# A nanobody against a bacterial Fic-like C-terminal domain

This site mixes hydrophobic side chains with lysines and glutamates, across several helices and their adjoining loops. A binder has to cover the nonpolar patches without leaving the charges between them cut off from both water and a partner. The target comes from a bacterial protein annotated as a filamentation induced by cAMP (Fic)-like C-terminal domain-containing protein.

Target sequence: MNTGQVTGEIKKLVQVCISELSRKELQSKLKLKHRDNFTDKYLKPALEAGFIEMTIPEKPRSSKQKYRLTIKGKSILEVIVYNKFMKEVVK

Starting nanobody: QVQLQESGGGLVQAGGSLRLSCAASGSSDGILIVTWYRQAPGKQREWVATMLSFGRLMYASSVEGRFTLSRDNAKNTVYLQMNSLKPEDTAVYYCNLEEDLEDYWGQGTQVTVSS

Predicted structure:
Amino acid sequence: MNTGQVTGEIKKLVQVCISELSRKELQSKLKLKHRDNFTDKYLKPALEAGFIEMTIPEKPRSSKQKYRLTIKGKSILEVIVYNKFMKEVVK
Amino acid sequence: QVQLQESGGGLVQAGGSLRLSCAASGSSDGILIVTWYRQAPGKQREWVATMLSFGRLMYASSVEGRFTLSRDNAKNTVYLQMNSLKPEDTAVYYCNLEEDLEDYWGQGTQVTVSS
Repeated sequence: MNTGQVTGEIKKLVQVCISELSRKELQSKLKLKHRDNFTDKYLKPALEAGFIEMTIPEKPRSSKQKYRLTIKGKSILEVIVYNKFMKEVVK
Repeated sequence: QVQLQESGGGLVQAGGSLRLSCAASGSSDGILIVTWYRQAPGKQREWVATMLSFGRLMYASSVEGRFTLSRDNAKNTVYLQMNSLKPEDTAVYYCNLEEDLEDYWGQGTQVTVSS
């Protein structure tokens, strides 16, 4: 998995998406106050790149909508963590 | 606020085993990313092992095959089972919990492995 194409915003979102979480829960975990900034810089890019997915994709505006990591999202999280600790241990 | 308590350290002979615990208390909604580090006097802190939120386990090569992470969600506790201990494993072991992009640290537990 190539992480050079993953923004800092997407990396942060992937790190807080610990389960199936609502938009509001994700935004709160990132400590972001402005919904449009969260949506435009974090949520939409992560959805478009395939790192997260809707739990109710047929009803995109559902008040019950939640988001979860895809397989691709989990793989990026592993790479982020590996890169964080690689130089402390492996050569 | 989350508080971490490490336990399970002590003095053990080479080849022995210890199980460290990292118990989280407070208003956390669960253990997100838990990392064990260790630091011997006069040396840099060294990564030991990490548990990711979805259960993926990662180990430093120096401990892989000897150390095992596990989790008890009901107790909000992560364990580090340390087998086949060597004198070079001697260090203060620290637990780090990442939650909502914030780091929480315990005070550390001393592990001493004698030959």

Numbering is sequential along each chain, not by an antibody scheme. Every structure and binding effect here is a prediction, and none has been measured. Each trial makes substitutions in the nanobody and is compared with the working design, the best so far.

## CDR2 and CDR3 against the helices

The first trial is L101A, in CDR3, where the leucine rests against the target's Lys12, Gln15 and Val16. It leaves the nanobody a weaker predicted binder, with no reliable placement on the target. Alanine probably cannot reach the surface that leucine covers.

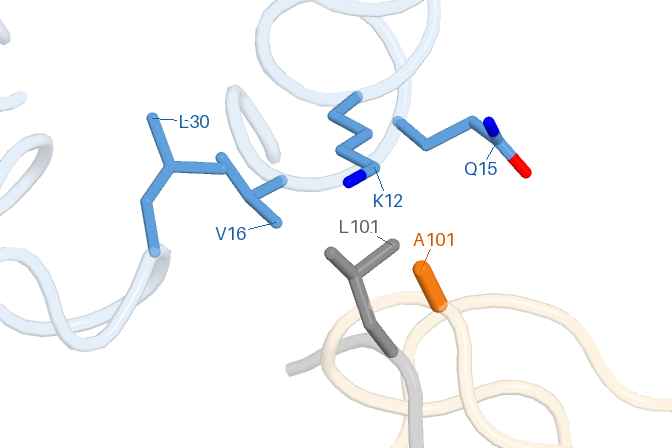
L101A beside target Lys12, Gln15, Val16 and Leu30, with the old side chain gray, the new one orange and target residues blue. These views use one predicted model apiece and draw its polar contacts as dashes; some don't hold up in repeat predictions, and the text doesn't count them.

F54V replaces a CDR2 ring that lies against target Lys74, Leu77 and Glu78. Its computed effect on binding is unfavorable, and the docking becomes uncertain. Valine is hydrophobic too, so size or shape seems to matter here.

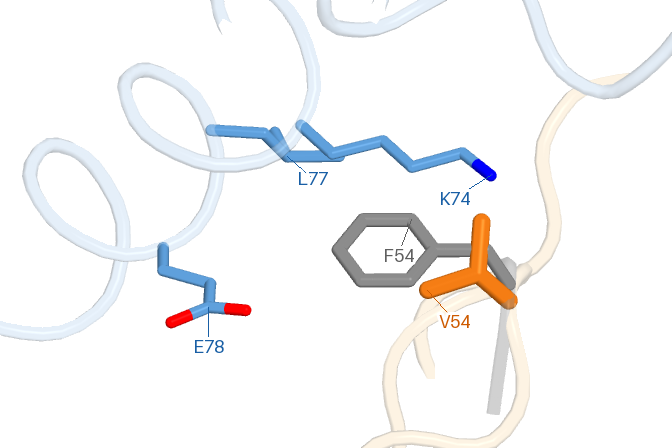
F54V, overlaid on the earlier design's pose, with target Lys74, Leu77 and Glu78.

Consider T50F/E102W, where Thr50 touches target Phe85 and Glu102 forms a salt bridge with target Lys31. Predicted affinity falls, and no dependable pose emerges. Crowding near Phe85 or the missing charge could be responsible, but the pair does not separate them.

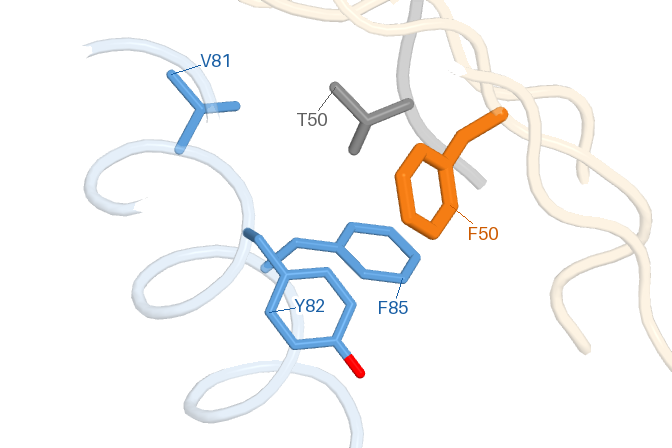
T50F with target Val81, Tyr82 and Phe85.

F54D returns to the ring on target Lys74, Leu77 and Glu78. It gives a weaker modelled binder whose position is unresolved. Aspartate might in principle pair with Lys74, but it gives up the nonpolar surface and brings a like charge toward Glu78.

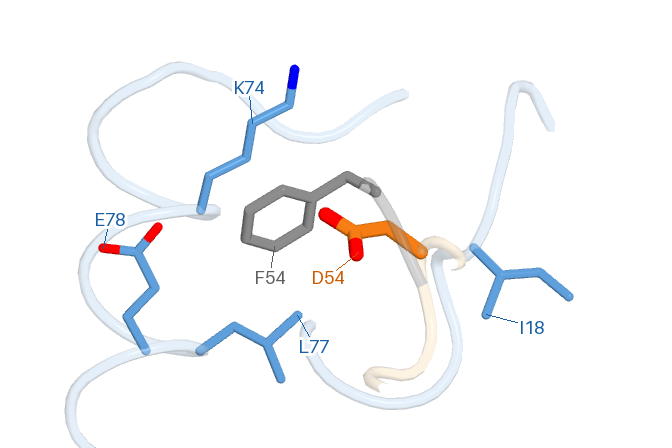
F54D with target Ile18, Lys74, Leu77 and Glu78.

L52Q/E98N changes a leucine lying on target Glu78 and Val81, and a glutamate paired with target Lys84. The predicted effect is unfavorable, again without a trustworthy pose. One substitution makes a hydrophobic contact polar and the other removes a charge, and either could account for the loss.

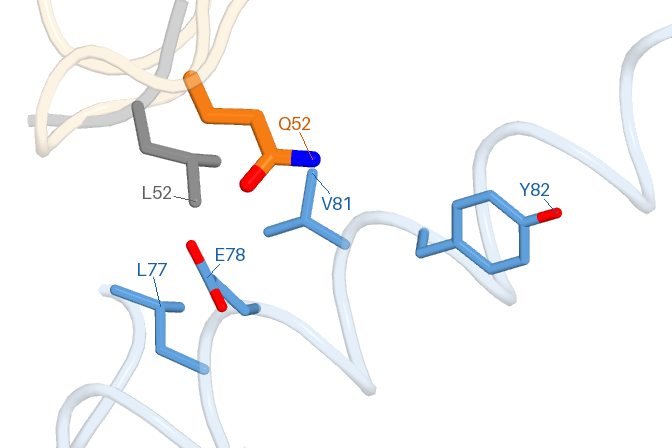
L52Q with target Leu77, Glu78, Val81 and Tyr82.

## Around the target's Ile18 loop

Take D29F/L57P, where Asp29 of CDR1 makes a salt bridge with target Lys29 and Leu57 has no persistent contact. Computed affinity is about unchanged, so the starting sequence remains the working design. Phe29 now leans on Lys29, Pro57 makes no lasting contact, and the binder's Ser53 loses target Ile18. Packing along the lysine may compensate for the lost ion pair.

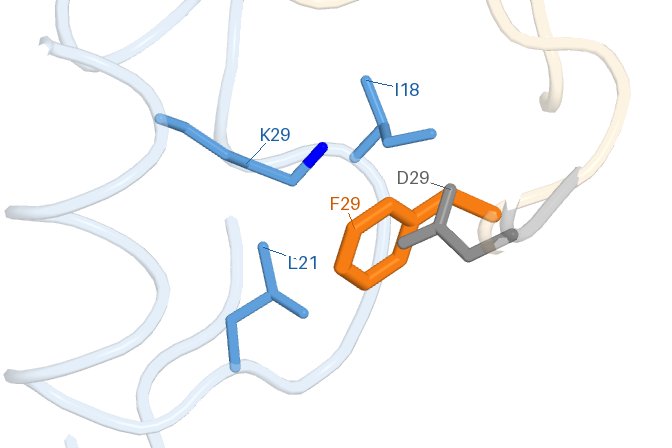
D29F with target Ile18, Leu21 and Lys29.

I31N alters a CDR1 isoleucine with no consistent target contact. It makes the nanobody a far stronger predicted binder and becomes the working design. Asn31 only grazes target Ile18 and Ser19, while the binder's Asp29 gains contact with Ile18. Such light contacts hardly explain the size of the gain; perhaps asparagine favors a CDR1 conformation that fits better.

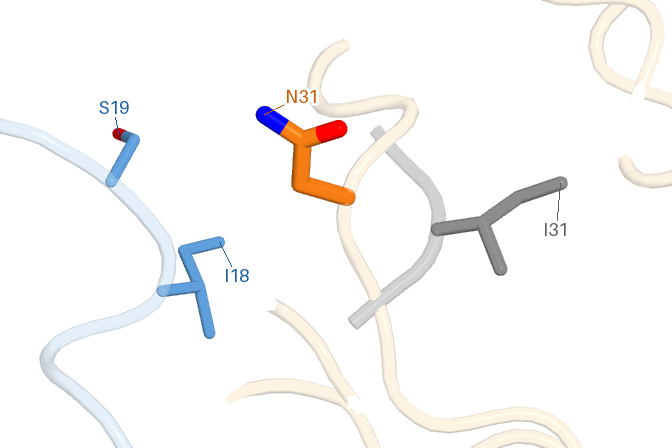
I31N with target Ile18 and Ser19, the old binder overlaid on the new pose.

S53P replaces a CDR2 serine that sits against target Ile18. Its modelled effect on binding is unfavorable. Pro53 touches both Ile18 and target Leu77, and the binder's Asn31 gains a hydrogen bond to the Ile18 backbone, but its Phe54 trades Leu77 for Ile18. Proline's constrained backbone may shift the neighboring ring, at a cost the added contacts do not repay.

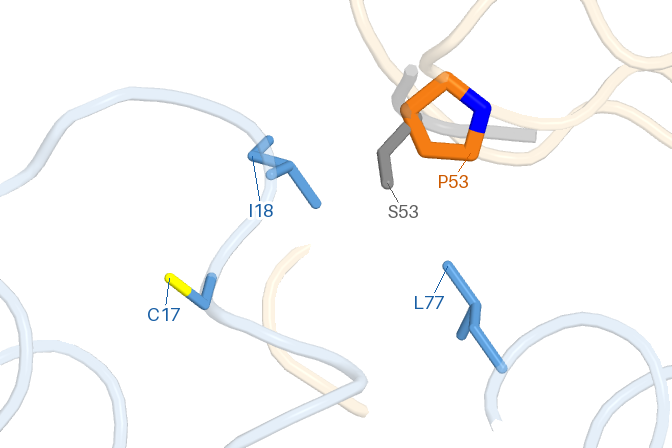
S53P with target Cys17, Ile18 and Leu77.

## The helical surface and its charges

Next comes L101Q, at the leucine on target Lys12, Gln15 and Val16. Predicted affinity drops sharply, and the complex cannot be placed with confidence. Glutamine has the reach that alanine lacks, which suggests that this spot needs nonpolar character as well as length.

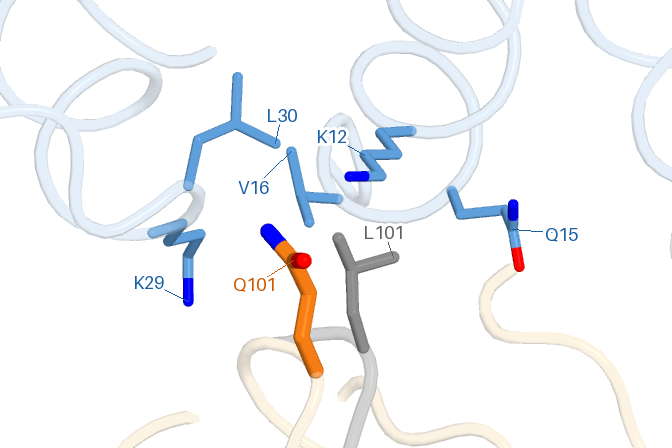
L101Q with target Lys12, Gln15, Val16, Lys29 and Leu30.

F54Q replaces the ring, which in the working design touches target Leu69, Lys74 and Leu77. The result is a much weaker computed binder with no settled pose. With valine, aspartate and glutamine all losing, the likeliest requirement is a broad hydrophobic face.

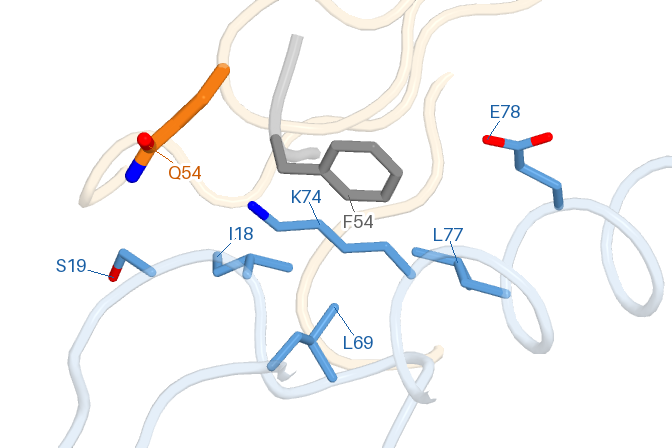
F54Q, overlaid on the earlier design's pose, with target Ile18, Ser19, Leu69, Lys74, Leu77 and Glu78.

In L32N/M58F, Leu32 by now only brushes target Ile18, and Met58 lies against target Tyr82. The predicted effect is strongly unfavorable. Asn32 holds no regular contact, and Phe58 meets target Glu78 and Val81 instead of Tyr82. The rigid ring may not fit where flexible methionine does, though this trial alone cannot assign the loss.

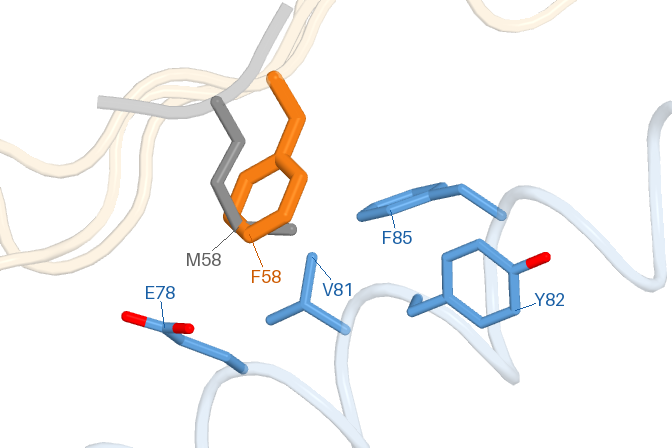
M58F with target Glu78, Val81, Tyr82 and Phe85.

Consider S53P/M58F, which changes the serine on target Ile18 and the methionine on target Tyr82. Modelled affinity is greatly lowered. Pro53 keeps Ile18, which the binder's Phe54 gains and its Asp29 loses, and Phe58 touches only target Glu78. Since S53P alone costs less, phenylalanine at 58 probably adds its own penalty.

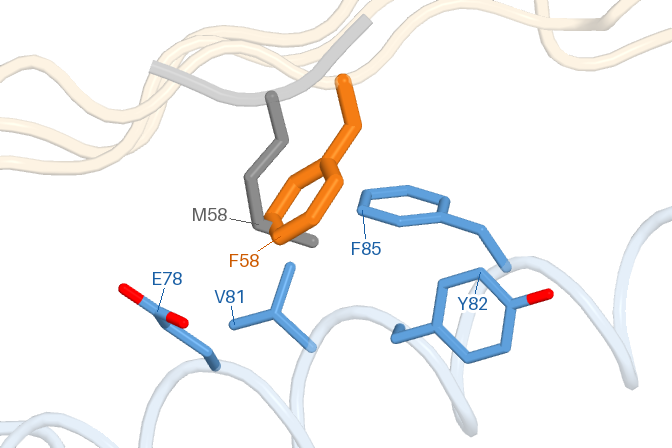
M58F, here in the proline variant, with target Glu78, Val81, Tyr82 and Phe85.

E98D/E102I changes the two CDR3 glutamates paired with target Lys84 and Lys31, respectively. It leaves a far weaker predicted binder. Asp98 keeps its salt bridge, Ile102 scarcely reaches Lys31, and the binder's Met58 loses target Tyr82. The broken ion pair is a plausible cause, but the shorter acid could also pull the binder out of position.

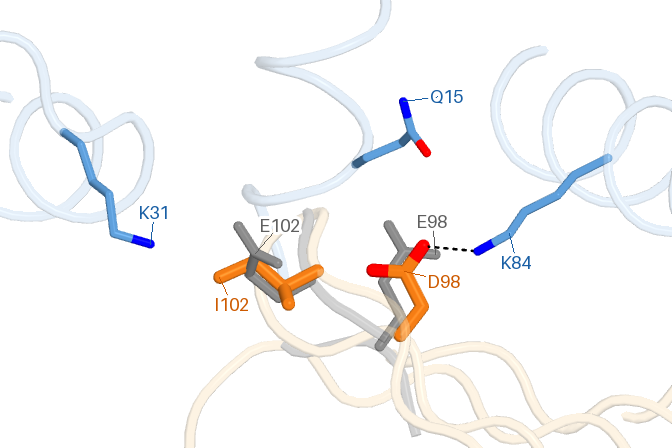
E98D/E102I with target Gln15, Lys31 and Lys84.

## CDR1 and the opposite edge

N31S shortens the asparagine that lightly touches target Ile18 and Ser19. The computed effect on binding is unfavorable. Ser31 sits against Ile18 but no longer reaches Ser19. Polarity alone seems insufficient, and asparagine's amide or its backbone preferences may matter.

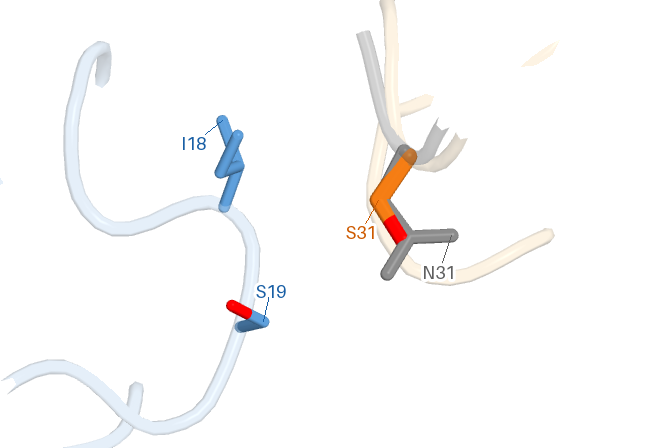
N31S with target Ile18 and Ser19.

Now take N31D/L101T, changing that same asparagine beside target Ile18 and Ser19, and the leucine on target Lys12, Gln15 and Val16. Predicted affinity falls steeply, with no credible pose. A short, polar threonine at 101 could be enough, given the earlier losses there, so aspartate at 31 cannot be judged separately.

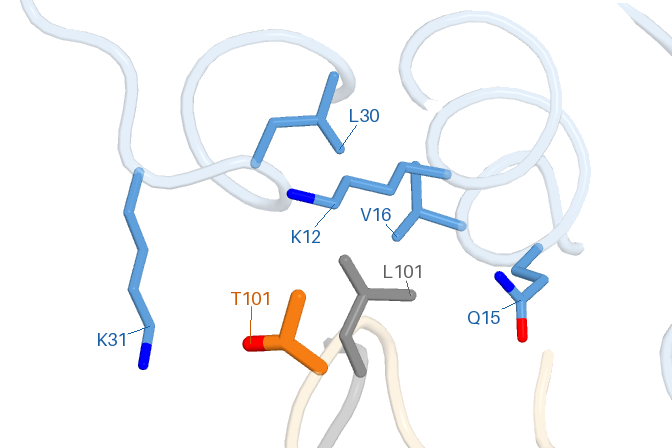
L101T, overlaid on the earlier design's pose, with target Lys12, Gln15, Val16, Leu30 and Lys31.

G30S/L32N changes a glycine with no stable target contact and the leucine that skims target Ile18. It yields a far stronger predicted binder and becomes the working design. Ser30 still has no lasting contact and Asn32 only skims Ile18, but the binder's Ile33 now meets target Leu77, while its Phe54 loses target Leu69. The effect is probably indirect, through the shape of CDR1. Neither substitution is isolated, and L32N also appears in a losing pair with M58F, so the credit belongs to the combination.

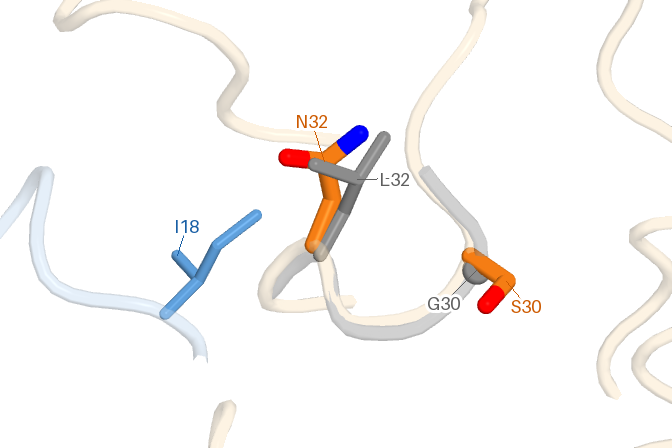
G30S/L32N with target Ile18.

## The interface as a whole

The best design carries G30S/I31N/L32N. Its predicted binding is far better than that of the starting nanobody, and its interface is modelled with confidence.

Final nanobody: QVQLQESGGGLVQAGGSLRLSCAASGSSDSNNIVTWYRQAPGKQREWVATMLSFGRLMYASSVEGRFTLSRDNAKNTVYLQMNSLKPEDTAVYYCNLEEDLEDYWGQGTQVTVSS

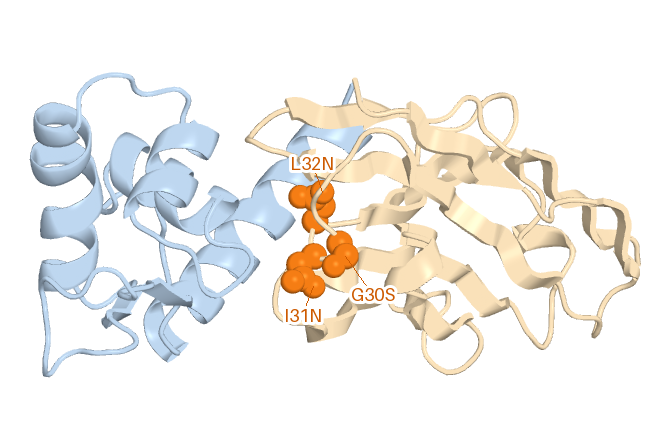
The final complex, with the target pale blue, the binder pale orange and the side chains that differ from the start as orange spheres.

The predictions favor two hydrophobic anchors on the binder: a leucine at 101 against target Lys12, Gln15 and Val16, and a phenylalanine at 54 against target Lys74 and Leu77. Every smaller or more polar replacement tried at either position loses. Between them, the binder's Ile33 meets target Leu77, its Leu52 covers target Glu78 and Val81, and its Thr35, Trp47 and Thr50 gather around target Phe85.

Complementary charges surround this packing. The binder's Asp29 and Asp100 pair with target Lys29, its Glu98 and Asp103 with target Lys84, its Arg56 with target Glu78, and its Arg45 with target Glu88. No trial tests one of these alone, and Asp29 appears replaceable, at least in the starting design.

Near target Ile18, the predictions favor a polar CDR1 stretch of Ser30, Asn31 and Asn32, with asparagine preferred to isoleucine or serine at 31. They argue against proline at 53, probably against phenylalanine at 58, and above all against shrinking either anchor or making it polar.